The surface this antibody covered on TorD, a chaperone protein from an unclassified Desulfuromonas, was mostly helical: a hydrophobic patch bordered by charged side chains, with the start of the chain lying alongside. The structures and outcomes were all computed, so please take every effect on binding as a prediction rather than a measurement.

The target: MLHVSQRRQLYAMFSTLFSYPDRVILEQLVSGQLLQPAQLLDQDAQLPKLAGENDLEALQVAFTDLFINRRGGVPAPPYGSVYLDAGEQLHGPSTGEVAQAYQAAGLVFEQSSTEPADFLATELEFLYFLVGKEEQGFERRDLQAAQSAVIRQARFFQRLFAPWIPEFCGRIAAEPSAHPVYAWAAARLACFCATEQEWLTKIAPE

The starting antibody Fv: VH: QVQLQESGPGLVKPSETLSLTCSISGVTSFFIYISWIRQSPGKGLEWIGYIPFQGYVKYNPSLKSRLTISVDTSKNQFSLKITSVTAADTAVYYCASTNEDDPDGFHYWGQGTPVTVSS VL: EIVLTQSPATLSVSPGGRASLSCRASQSIDDSLSWYQQKPGQAPRLVIYGASKRATDISPRFSGSRSGTDFNLTISRMQSGDFAVYFCQQDYEEPFTFGQGTKLEIK

In silico complex, binder last:
Amino acid sequence: MLHVSQRRQLYAMFSTLFSYPDRVILEQLVSGQLLQPAQLLDQDAQLPKLAGENDLEALQVAFTDLFINRRGGVPAPPYGSVYLDAGEQLHGPSTGEVAQAYQAAGLVFEQSSTEPADFLATELEFLYFLVGKEEQGFERRDLQAAQSAVIRQARFFQRLFAPWIPEFCGRIAAEPSAHPVYAWAAARLACFCATEQEWLTKIAPE
Amino acid sequence: QVQLQESGPGLVKPSETLSLTCSISGVTSFFIYISWIRQSPGKGLEWIGYIPFQGYVKYNPSLKSRLTISVDTSKNQFSLKITSVTAADTAVYYCASTNEDDPDGFHYWGQGTPVTVSS
Amino acid sequence: EIVLTQSPATLSVSPGGRASLSCRASQSIDDSLSWYQQKPGQAPRLVIYGASKRATDISPRFSGSRSGTDFNLTISRMQSGDFAVYFCQQDYEEPFTFGQGTKLEIK
Repeated sequence: MLHVSQRRQLYAMFSTLFSYPDRVILEQLVSGQLLQPAQLLDQDAQLPKLAGENDLEALQVAFTDLFINRRGGVPAPPYGSVYLDAGEQLHGPSTGEVAQAYQAAGLVFEQSSTEPADFLATELEFLYFLVGKEEQGFERRDLQAAQSAVIRQARFFQRLFAPWIPEFCGRIAAEPSAHPVYAWAAARLACFCATEQEWLTKIAPE
Repeated sequence: QVQLQESGPGLVKPSETLSLTCSISGVTSFFIYISWIRQSPGKGLEWIGYIPFQGYVKYNPSLKSRLTISVDTSKNQFSLKITSVTAADTAVYYCASTNEDDPDGFHYWGQGTPVTVSS
Repeated sequence: EIVLTQSPATLSVSPGGRASLSCRASQSIDDSLSWYQQKPGQAPRLVIYGASKRATDISPRFSGSRSGTDFNLTISRMQSGDFAVYFCQQDYEEPFTFGQGTKLEIK
């Protein structure tokens, strides 16, 4: 069972991993610092092969080809509506449900135009935020706040996150040209998703 | 109903580590705090520290450098370790729990386990 | 660290009488004070929490009150099972602390 701080570290790691890479992300990947939380899932987990990788443009092309835009179709679009809604397209009804969940939690996720609300990294950041609210509730001895945060986590996770993550991860695993970092990340995200689903079912039964 | 029971060795040698376990049962909510509390012979009660099921442990600062409190939620077991014990650590040790969903007051107590530190 | 000072150290009361036990906090702690009863050889038992709320199965003969930093436990119509040592405890901030206790004995 993962402690609340460990769960936050994993949500943050995956949110960063599935964000468009910049120089900071690349430096954290090359140093191994970004991937250290993965040992919480499997202490013997091998890290991906990154020796000599120091070309930001190559990583950005790899991200774009896998997730955003490629001739012949995008292998694994990182948007919930592609998997949850009919038509496999962006801005489906589930996109609106995700935006509503953000607002109900008191957040203004400014849809500043670059990504839909149900972009994977944004949903992971939202779950990171909710786990932080749970932690804060316990720290302040405010169990109503902690319980509310766990209920919101479970509802969002089970309805809008978990149902599409296995298929998303499976598409990455099936793509022979996927960069090793993303193949590795997808396998670990699927494992984490299963672990979290079991935990949230146990602690938020209502 | 929540039930608590302490277990561990009753005798510990000076300078060694005291190690106790608290088993908890009857929990239907994971929104509780578990404290370790000790009572010296003929003296009052001393709070050692607490841990929620989810959250960070808090220690009594006077003991903090020697304490470890941890939880195994899969087994509903809470542990206490105090390193470098002396005769001053001789006490009856209790684990105690808040009510479910209410952080106020320790509503449930174990029976207590006496620990003697003696050479 | 918040110090709780209990008085008196010992209180003698006849059966059927009324006991009033005092606990003074060294600073404001709002209503974050509990009272515990302890009989010889037993664990403490919660009687009052949140300054004035009775724990489960505690007789209405027990009542708690607060005036500023002064807290009182009152036991009306004393019964034989009420003679014990009583401790106050604050949970306003860590470290949680206990008073030294008041022994309530038969007069």

Numbering runs sequentially along each chain. H: marks the binder's heavy chain and L: its light chain, while residues without a prefix belong to the target.

At the centre of the patch sat F138, surrounded by H:F31, H:Y33, H:P52 and H:Q54. To one side, H:F30 lay against W199, K202 and I203. Elsewhere, both antibody chains gathered around R141, a loop residue that formed a salt bridge with L:D91.

## Mutant 1: across the heavy-chain loops

Set against the starting design, H:F31Q/H:Q54V/H:P103E was predicted to be far worse. Originally, H:F31 had nestled among F138, L143, A146, Q147 and V150, H:Q54 had hydrogen-bonded to the V4 backbone, and H:P103 had met R141 and L143. The mutant could not be placed reliably. Putting polar glutamine against a largely hydrophobic surface was a plausible cost, although the three effects could not be separated.

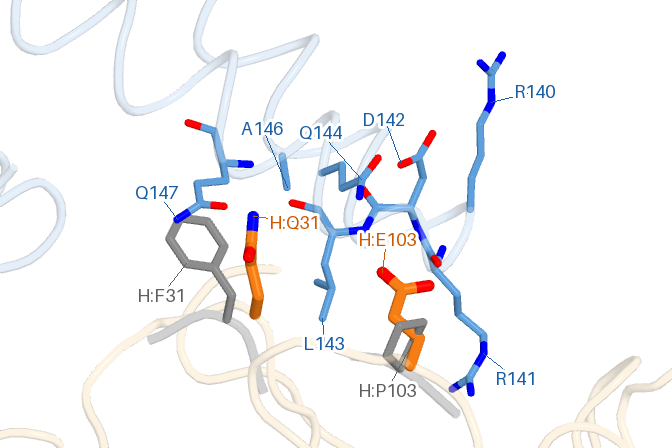
H:F31Q and H:P103E are laid onto the earlier pose near R141, L143 and Q147, with old side chains gray, new ones orange and target residues blue. Only one of the repeated predictions is pictured each time, with dashes for its possible hydrogen bonds; the text counts only contacts that most of the models share.

## Mutant 2: leucine at H:56

The H:Y56L mutant roughly kept its predicted affinity and was not adopted. In CDR-H2, the tyrosine had touched the target's H3 and S5 and hydrogen-bonded with E135 and E139. The leucine instead lay among Y102, L107, F109, T122, E125 and F126, because the binder had taken a different pose. The tie therefore said little about how leucine suited the original site.

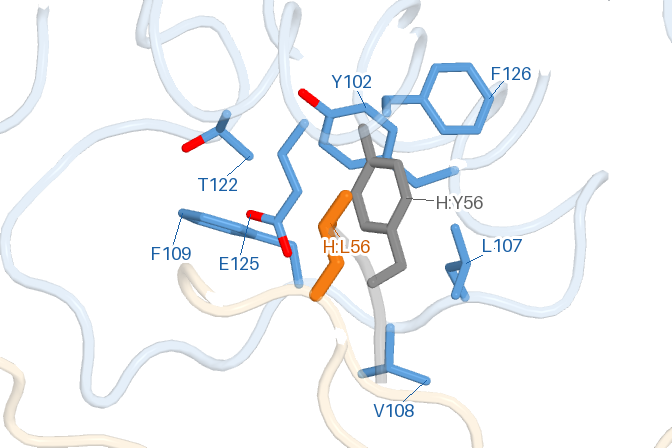
H:Y56L is shown near Y102, L107, F109 and F126, with the old binder laid onto the new pose.

## Mutant 3: glutamine at H:30

With H:F30Q, the antibody was a far weaker predicted binder than the best design so far. This CDR-H1 phenylalanine had rested on W199, K202 and I203, and with glutamine no dependable pose emerged. An indole ring, a lysine's carbon chain and an isoleucine make a greasy surface, which an amide presumably covered poorly.

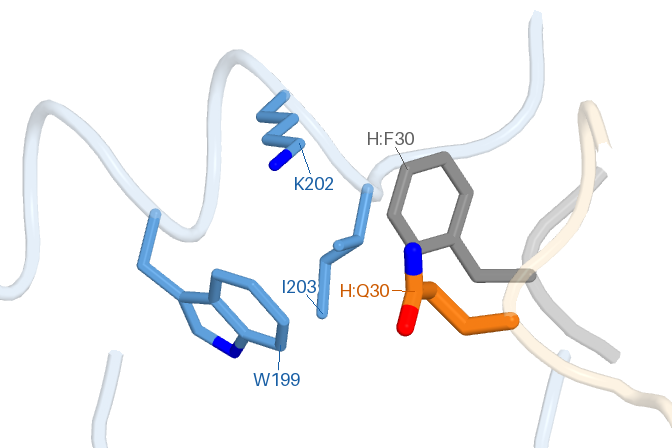
H:F30Q is shown beside W199, K202 and I203.

## Mutant 4: isoleucine at H:55

For H:G55I, the predicted outcome was a large loss of affinity. The glycine's backbone, in CDR-H2, had hydrogen-bonded to the target's H3, whereas the mutant's placement was uncertain. Glycine permits close approaches and unusual backbone angles, and a branched side chain may have interfered with either.

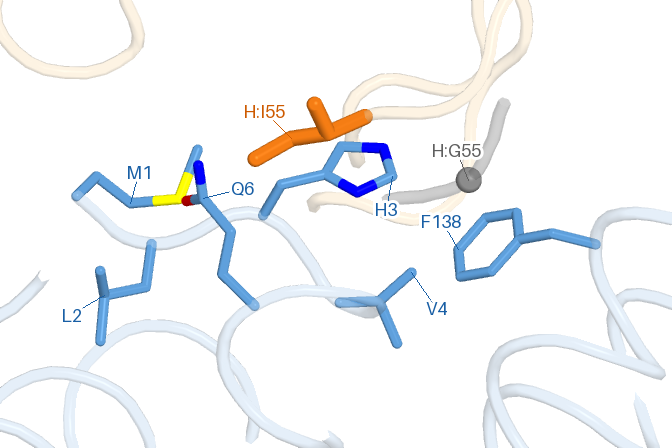
H:G55I is laid onto the earlier pose near the target's M1, H3, V4 and F138.

## Mutant 5: glutamate at H:101

The H:D101E mutant's computed affinity sank below that of the best design so far. This CDR-H3 aspartate had only grazed L143 and Q147, and glutamate kept the charge while adding a methylene group. Even so, the binder found no convincing pose. Such faint contacts did not explain the loss.

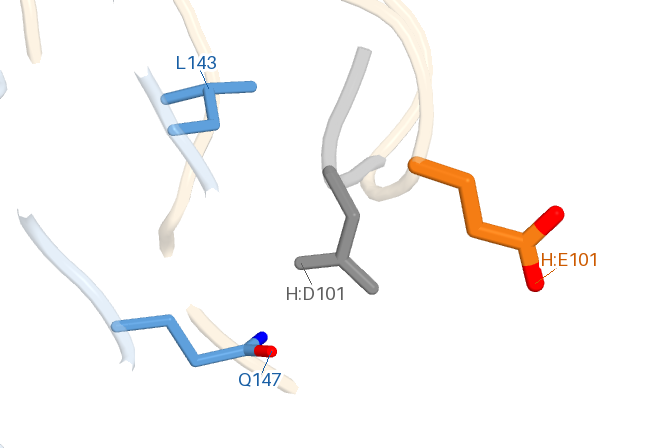
H:D101E is shown with L143 and Q147.

## Mutant 6: glutamate at H:55

Compared with the best design so far, H:G55E was predicted to be worse. Without a trustworthy pose, the fate of the backbone bond to the target's H3 was unknown. Repulsion from nearby E135 and E139 was conceivable, but uncharged isoleucine had done even worse, which pointed toward the loss of glycine itself.

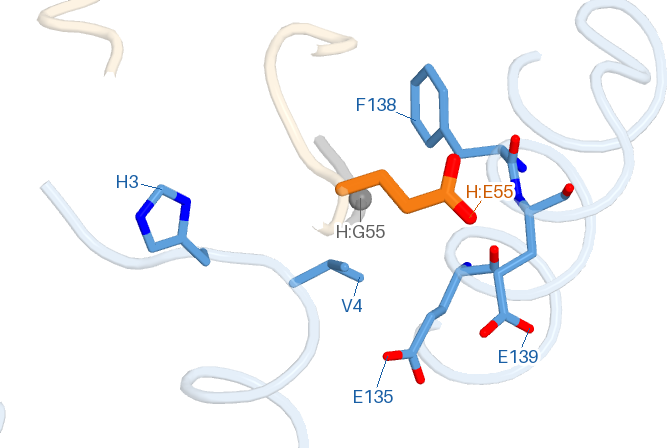
H:G55E is shown near the target's H3, E135 and E139.

## Mutant 7: methionine at H:55

The H:G55M mutant lost predicted affinity. Methionine is flexible and uncharged, yet it too left the binder without a clear placement where glycine had bonded to the target's H3. Branched, acidic and flexible replacements had now all fallen short, suggesting that this spot favored having no side chain.

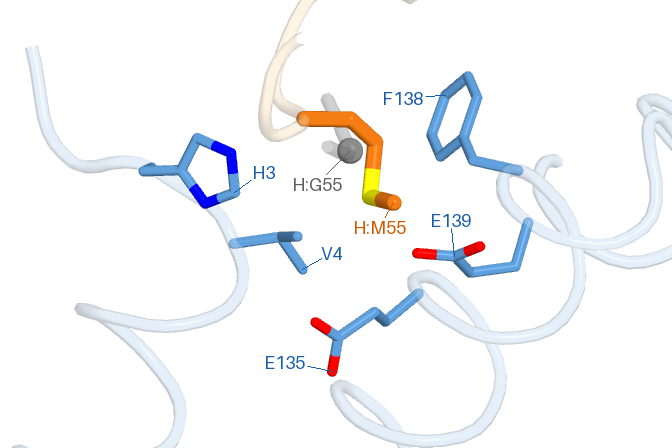
H:G55M is shown near the target's H3, V4 and F138.

## Mutant 8: H:30, H:56 and H:104

The antibody carrying H:F30L/H:Y56R/H:D104Y was a much weaker predicted binder than the best design so far. The mutations shrank the side chain against W199 and I203, offered a positive charge to E135 and E139, and put a ring where aspartate had brushed R141. Arginine beside glutamates looked attractive on paper, but no reliable pose supported that pairing or singled out a culprit.

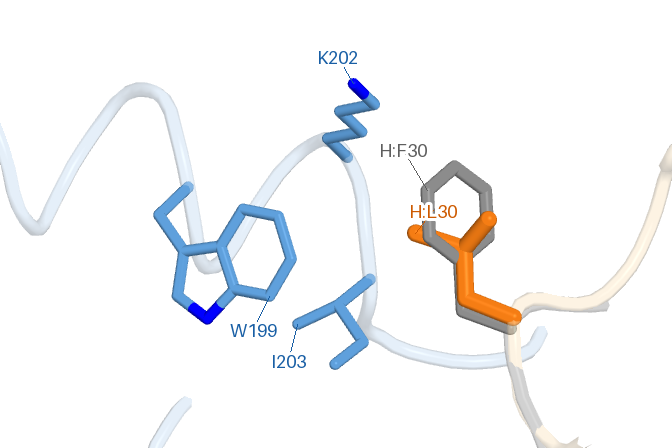
H:F30L is shown beside W199, K202 and I203.

## Mutant 9: glutamine at H:33

For H:Y33Q, the prediction was a steep loss of affinity. This CDR-H1 tyrosine had done two jobs, lying against F138, R141 and L143 while hydrogen-bonding to the F138 backbone. The mutant's position was unresolved. Glutamine can form hydrogen bonds too, but it probably lacked the reach and broad face needed here.

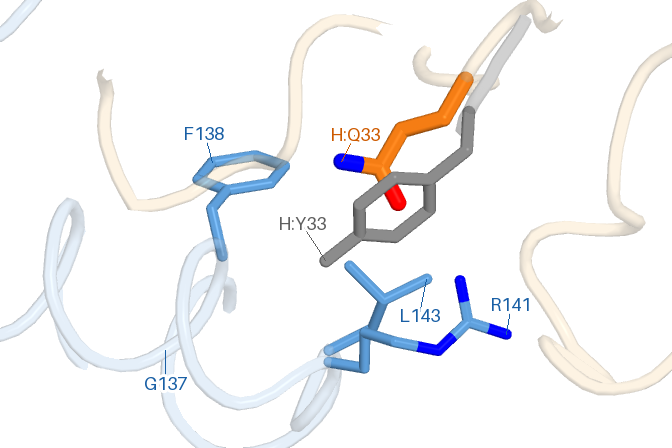
H:Y33Q is laid onto the earlier pose near G137, F138, R141 and L143.

## Mutant 10: H:30, H:55 and H:56

With H:F30R/H:G55L/H:Y56H, expected affinity fell far below that of the best design so far. A charge replaced the ring on W199 and I203, leucine replaced the glycine beside the target's H3, and a smaller ring replaced the tyrosine bonded to E135. No credible pose resulted. The outcome agreed with the earlier sensitivity of H:30 and H:55, without isolating either.

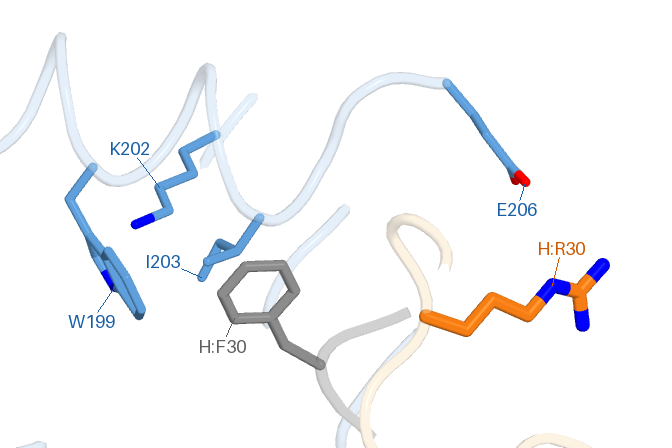
H:F30R is laid onto the earlier pose near W199, K202, I203 and E206.

## Mutant 11: H:31, H:50 and H:56

Against the best design so far, H:F31L/H:Y50K/H:Y56L was computed to be much worse. Three aromatic rings went at once, from beside F138, R141 and E135 respectively, and the new contacts could not be established. Leucine may have underfilled the space around H:31, and lysine at H:50 may have repelled R141.

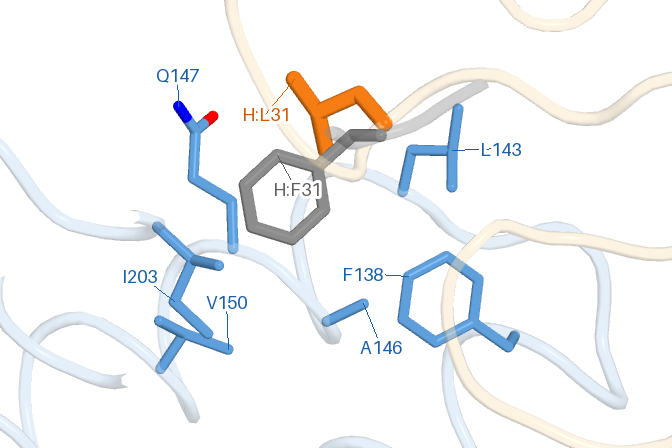
H:F31L is laid onto the earlier pose among F138, L143, A146, Q147 and V150.

## Mutant 12: H:31, H:33 and H:101

The H:F31L/H:Y33F/H:D101F mutant lost a great deal of predicted affinity. It trimmed H:31 against F138 and V150, removed the H:33 hydroxyl that could bond to the F138 backbone, and added bulk near L143. The binder had no well-defined pose. Hydrophobic character alone apparently did not suffice, and the starting design remained the best so far.

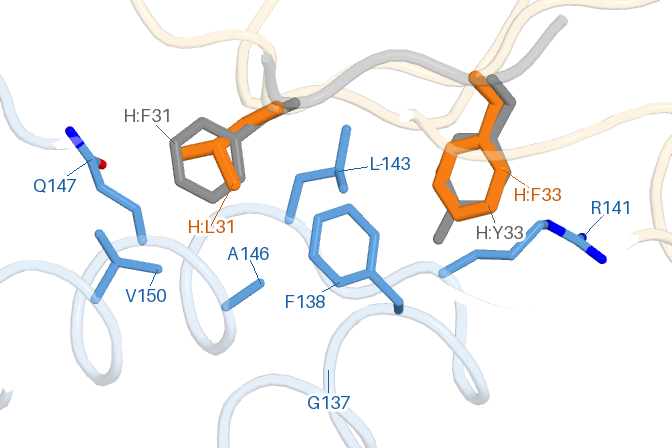
H:F31L and H:Y33F are shown with F138, R141, L143 and V150.

## Mutant 13: threonine at H:56

With H:Y56T, the antibody was a far stronger predicted binder and became the best design so far. Where tyrosine had packed and hydrogen-bonded, threonine merely skimmed V4, E135 and E139.

The new contacts appeared elsewhere. Framework residue H:T73 settled against W199 and made a backbone hydrogen bond with K202, while the link from H:Q54 to V4 became backbone-to-backbone. Meanwhile H:F30 left W199, and H:P103 lost its hydrogen bond to R141. The smaller residue may have let the binder seat itself differently.

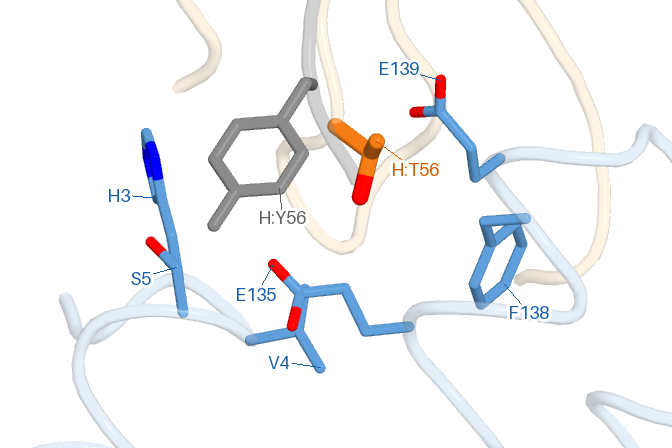
H:Y56T is shown near V4, E135, F138 and E139.

## Mutant 14: H:30, H:102 and L:93

For H:F30L/H:D102N/L:E93S, made on top of H:Y56T, the predicted outcome was a large drop in affinity. Leucine still touched K202 and I203, as phenylalanine had. The other mutations each removed a negative charge and a marginal contact, with L143 for H:102 and R141 for L:93. A smaller hydrophobic surface or weaker attraction to R141 could have contributed, but the contacts hardly accounted for so large a drop.

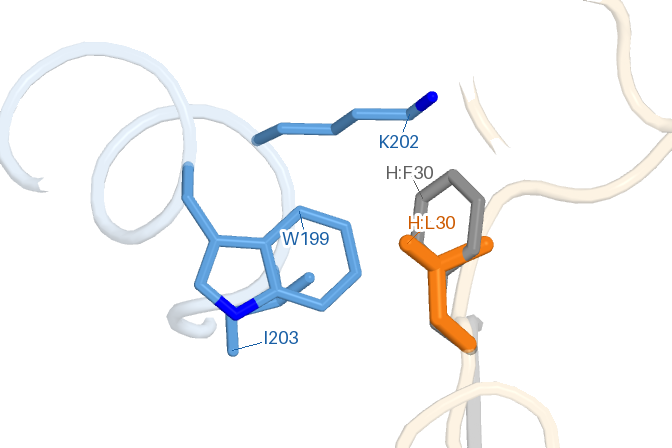
H:F30L is shown with W199, K202 and I203.

## Mutant 15: valine at H:52

The H:P52V mutant's modelled affinity rose above that of the best design so far, and the mutation was carried forward with H:Y56T. Valine lay against F138, as proline had, and H:T56 now reached that ring too, although H:K58 lost its salt bridge with E139. Releasing proline's constraint perhaps let CDR-H2 fit more closely around F138, outweighing the lost charge pair.

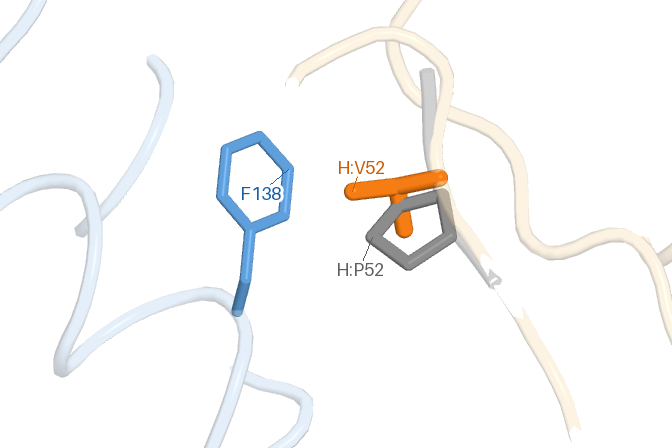
H:P52V is shown beside F138.

## Mutant 16: H:33, H:54 and L:91

Relative to the best design so far, H:Y33W/H:Q54F/L:D91L was predicted to be far worse. Tryptophan replaced the tyrosine bonded to the F138 backbone, phenylalanine replaced the glutamine against F138 and W199, and leucine removed a CDR-L3 charge paired with R141. The complex could not be modelled with confidence. Crowding around F138 and loss of the salt bridge were both reasonable suspects.

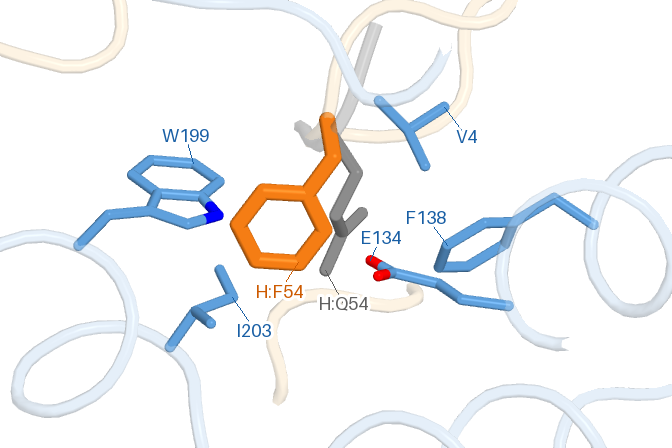
H:Q54F is laid onto the earlier pose near V4, F138 and W199.

## Mutant 17: H:56, H:102 and H:103

The H:T56Y/H:D102N/H:P103S mutant gained predicted affinity, and all three mutations were kept. The restored tyrosine spanned E135, F138 and E139, where threonine had rested only on F138. In CDR-H3, H:N102 still just brushed L143, while H:S103 gave up proline's contacts with R141 and L143. H:T73 added a hydrogen bond to K202.

Tyrosine may have fitted better with valine at H:52, or the CDR-H3 mutations may have supplied the gain. This mutant could not distinguish the two.

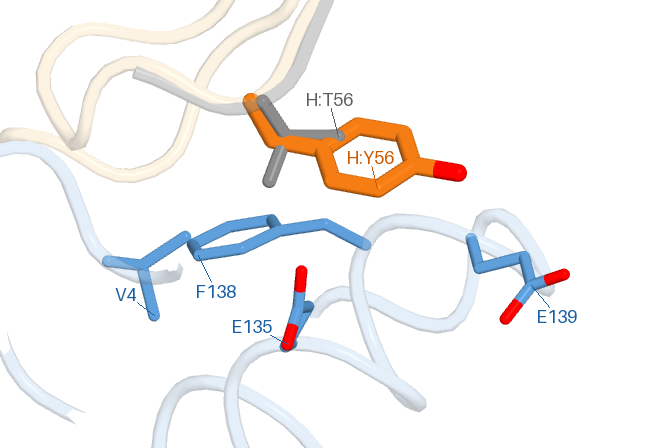
H:T56Y is shown near V4, E135, F138 and E139.

## The overall best design

That last mutant was the overall best, predicted to bind far better than the start. With H:56 back to tyrosine, it differed only by H:P52V/H:D102N/H:P103S.

Its sequence: VH: QVQLQESGPGLVKPSETLSLTCSISGVTSFFIYISWIRQSPGKGLEWIGYIVFQGYVKYNPSLKSRLTISVDTSKNQFSLKITSVTAADTAVYYCASTNEDNSDGFHYWGQGTPVTVSS VL: EIVLTQSPATLSVSPGGRASLSCRASQSIDDSLSWYQQKPGQAPRLVIYGASKRATDISPRFSGSRSGTDFNLTISRMQSGDFAVYFCQQDYEEPFTFGQGTKLEIK

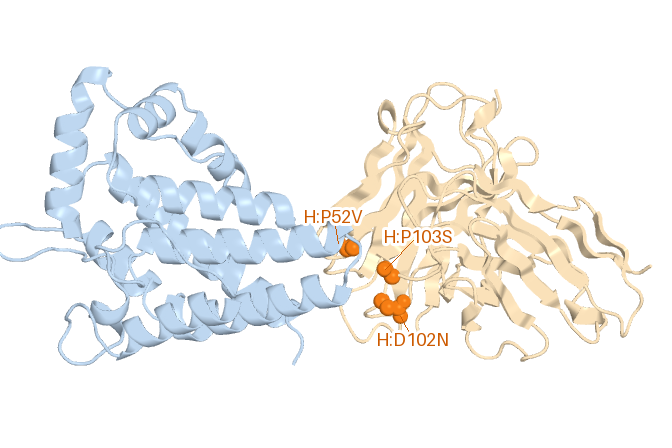
The whole final complex is shown with the target pale blue, the binder pale orange and the side chains that differ from the start as orange spheres.

So what did this target want from a binder? Above all, the predictions favored a close enclosure of F138: phenylalanine at H:31, tyrosine at H:33 with its bond to the target's backbone, compact valine at H:52, and glutamine at H:54, whose backbone also held V4. The preference at H:56 seemed to depend on context, since threonine helped greatly at first but tyrosine appeared in the best design.

Around that centre, they favored phenylalanine at H:30 against K202 and I203, and the best design used a small hydrogen-bonding residue, H:T73, beside W199 and K202. R141 was met by the rings of H:Y33, H:Y50 and L:F96 and by an acidic CDR-L3. In the final complex, L:E94 supplied the salt bridge, while L:D91 and L:Y92 made backbone hydrogen bonds.

The predictions disfavored glutamine in place of the rings at H:30 and H:33, every replacement tried for glycine at H:55, and a longer acid at H:101. Replacing H:F31, H:Y50 or the light-chain acids near R141 also looked risky, though that evidence came only from combined mutations.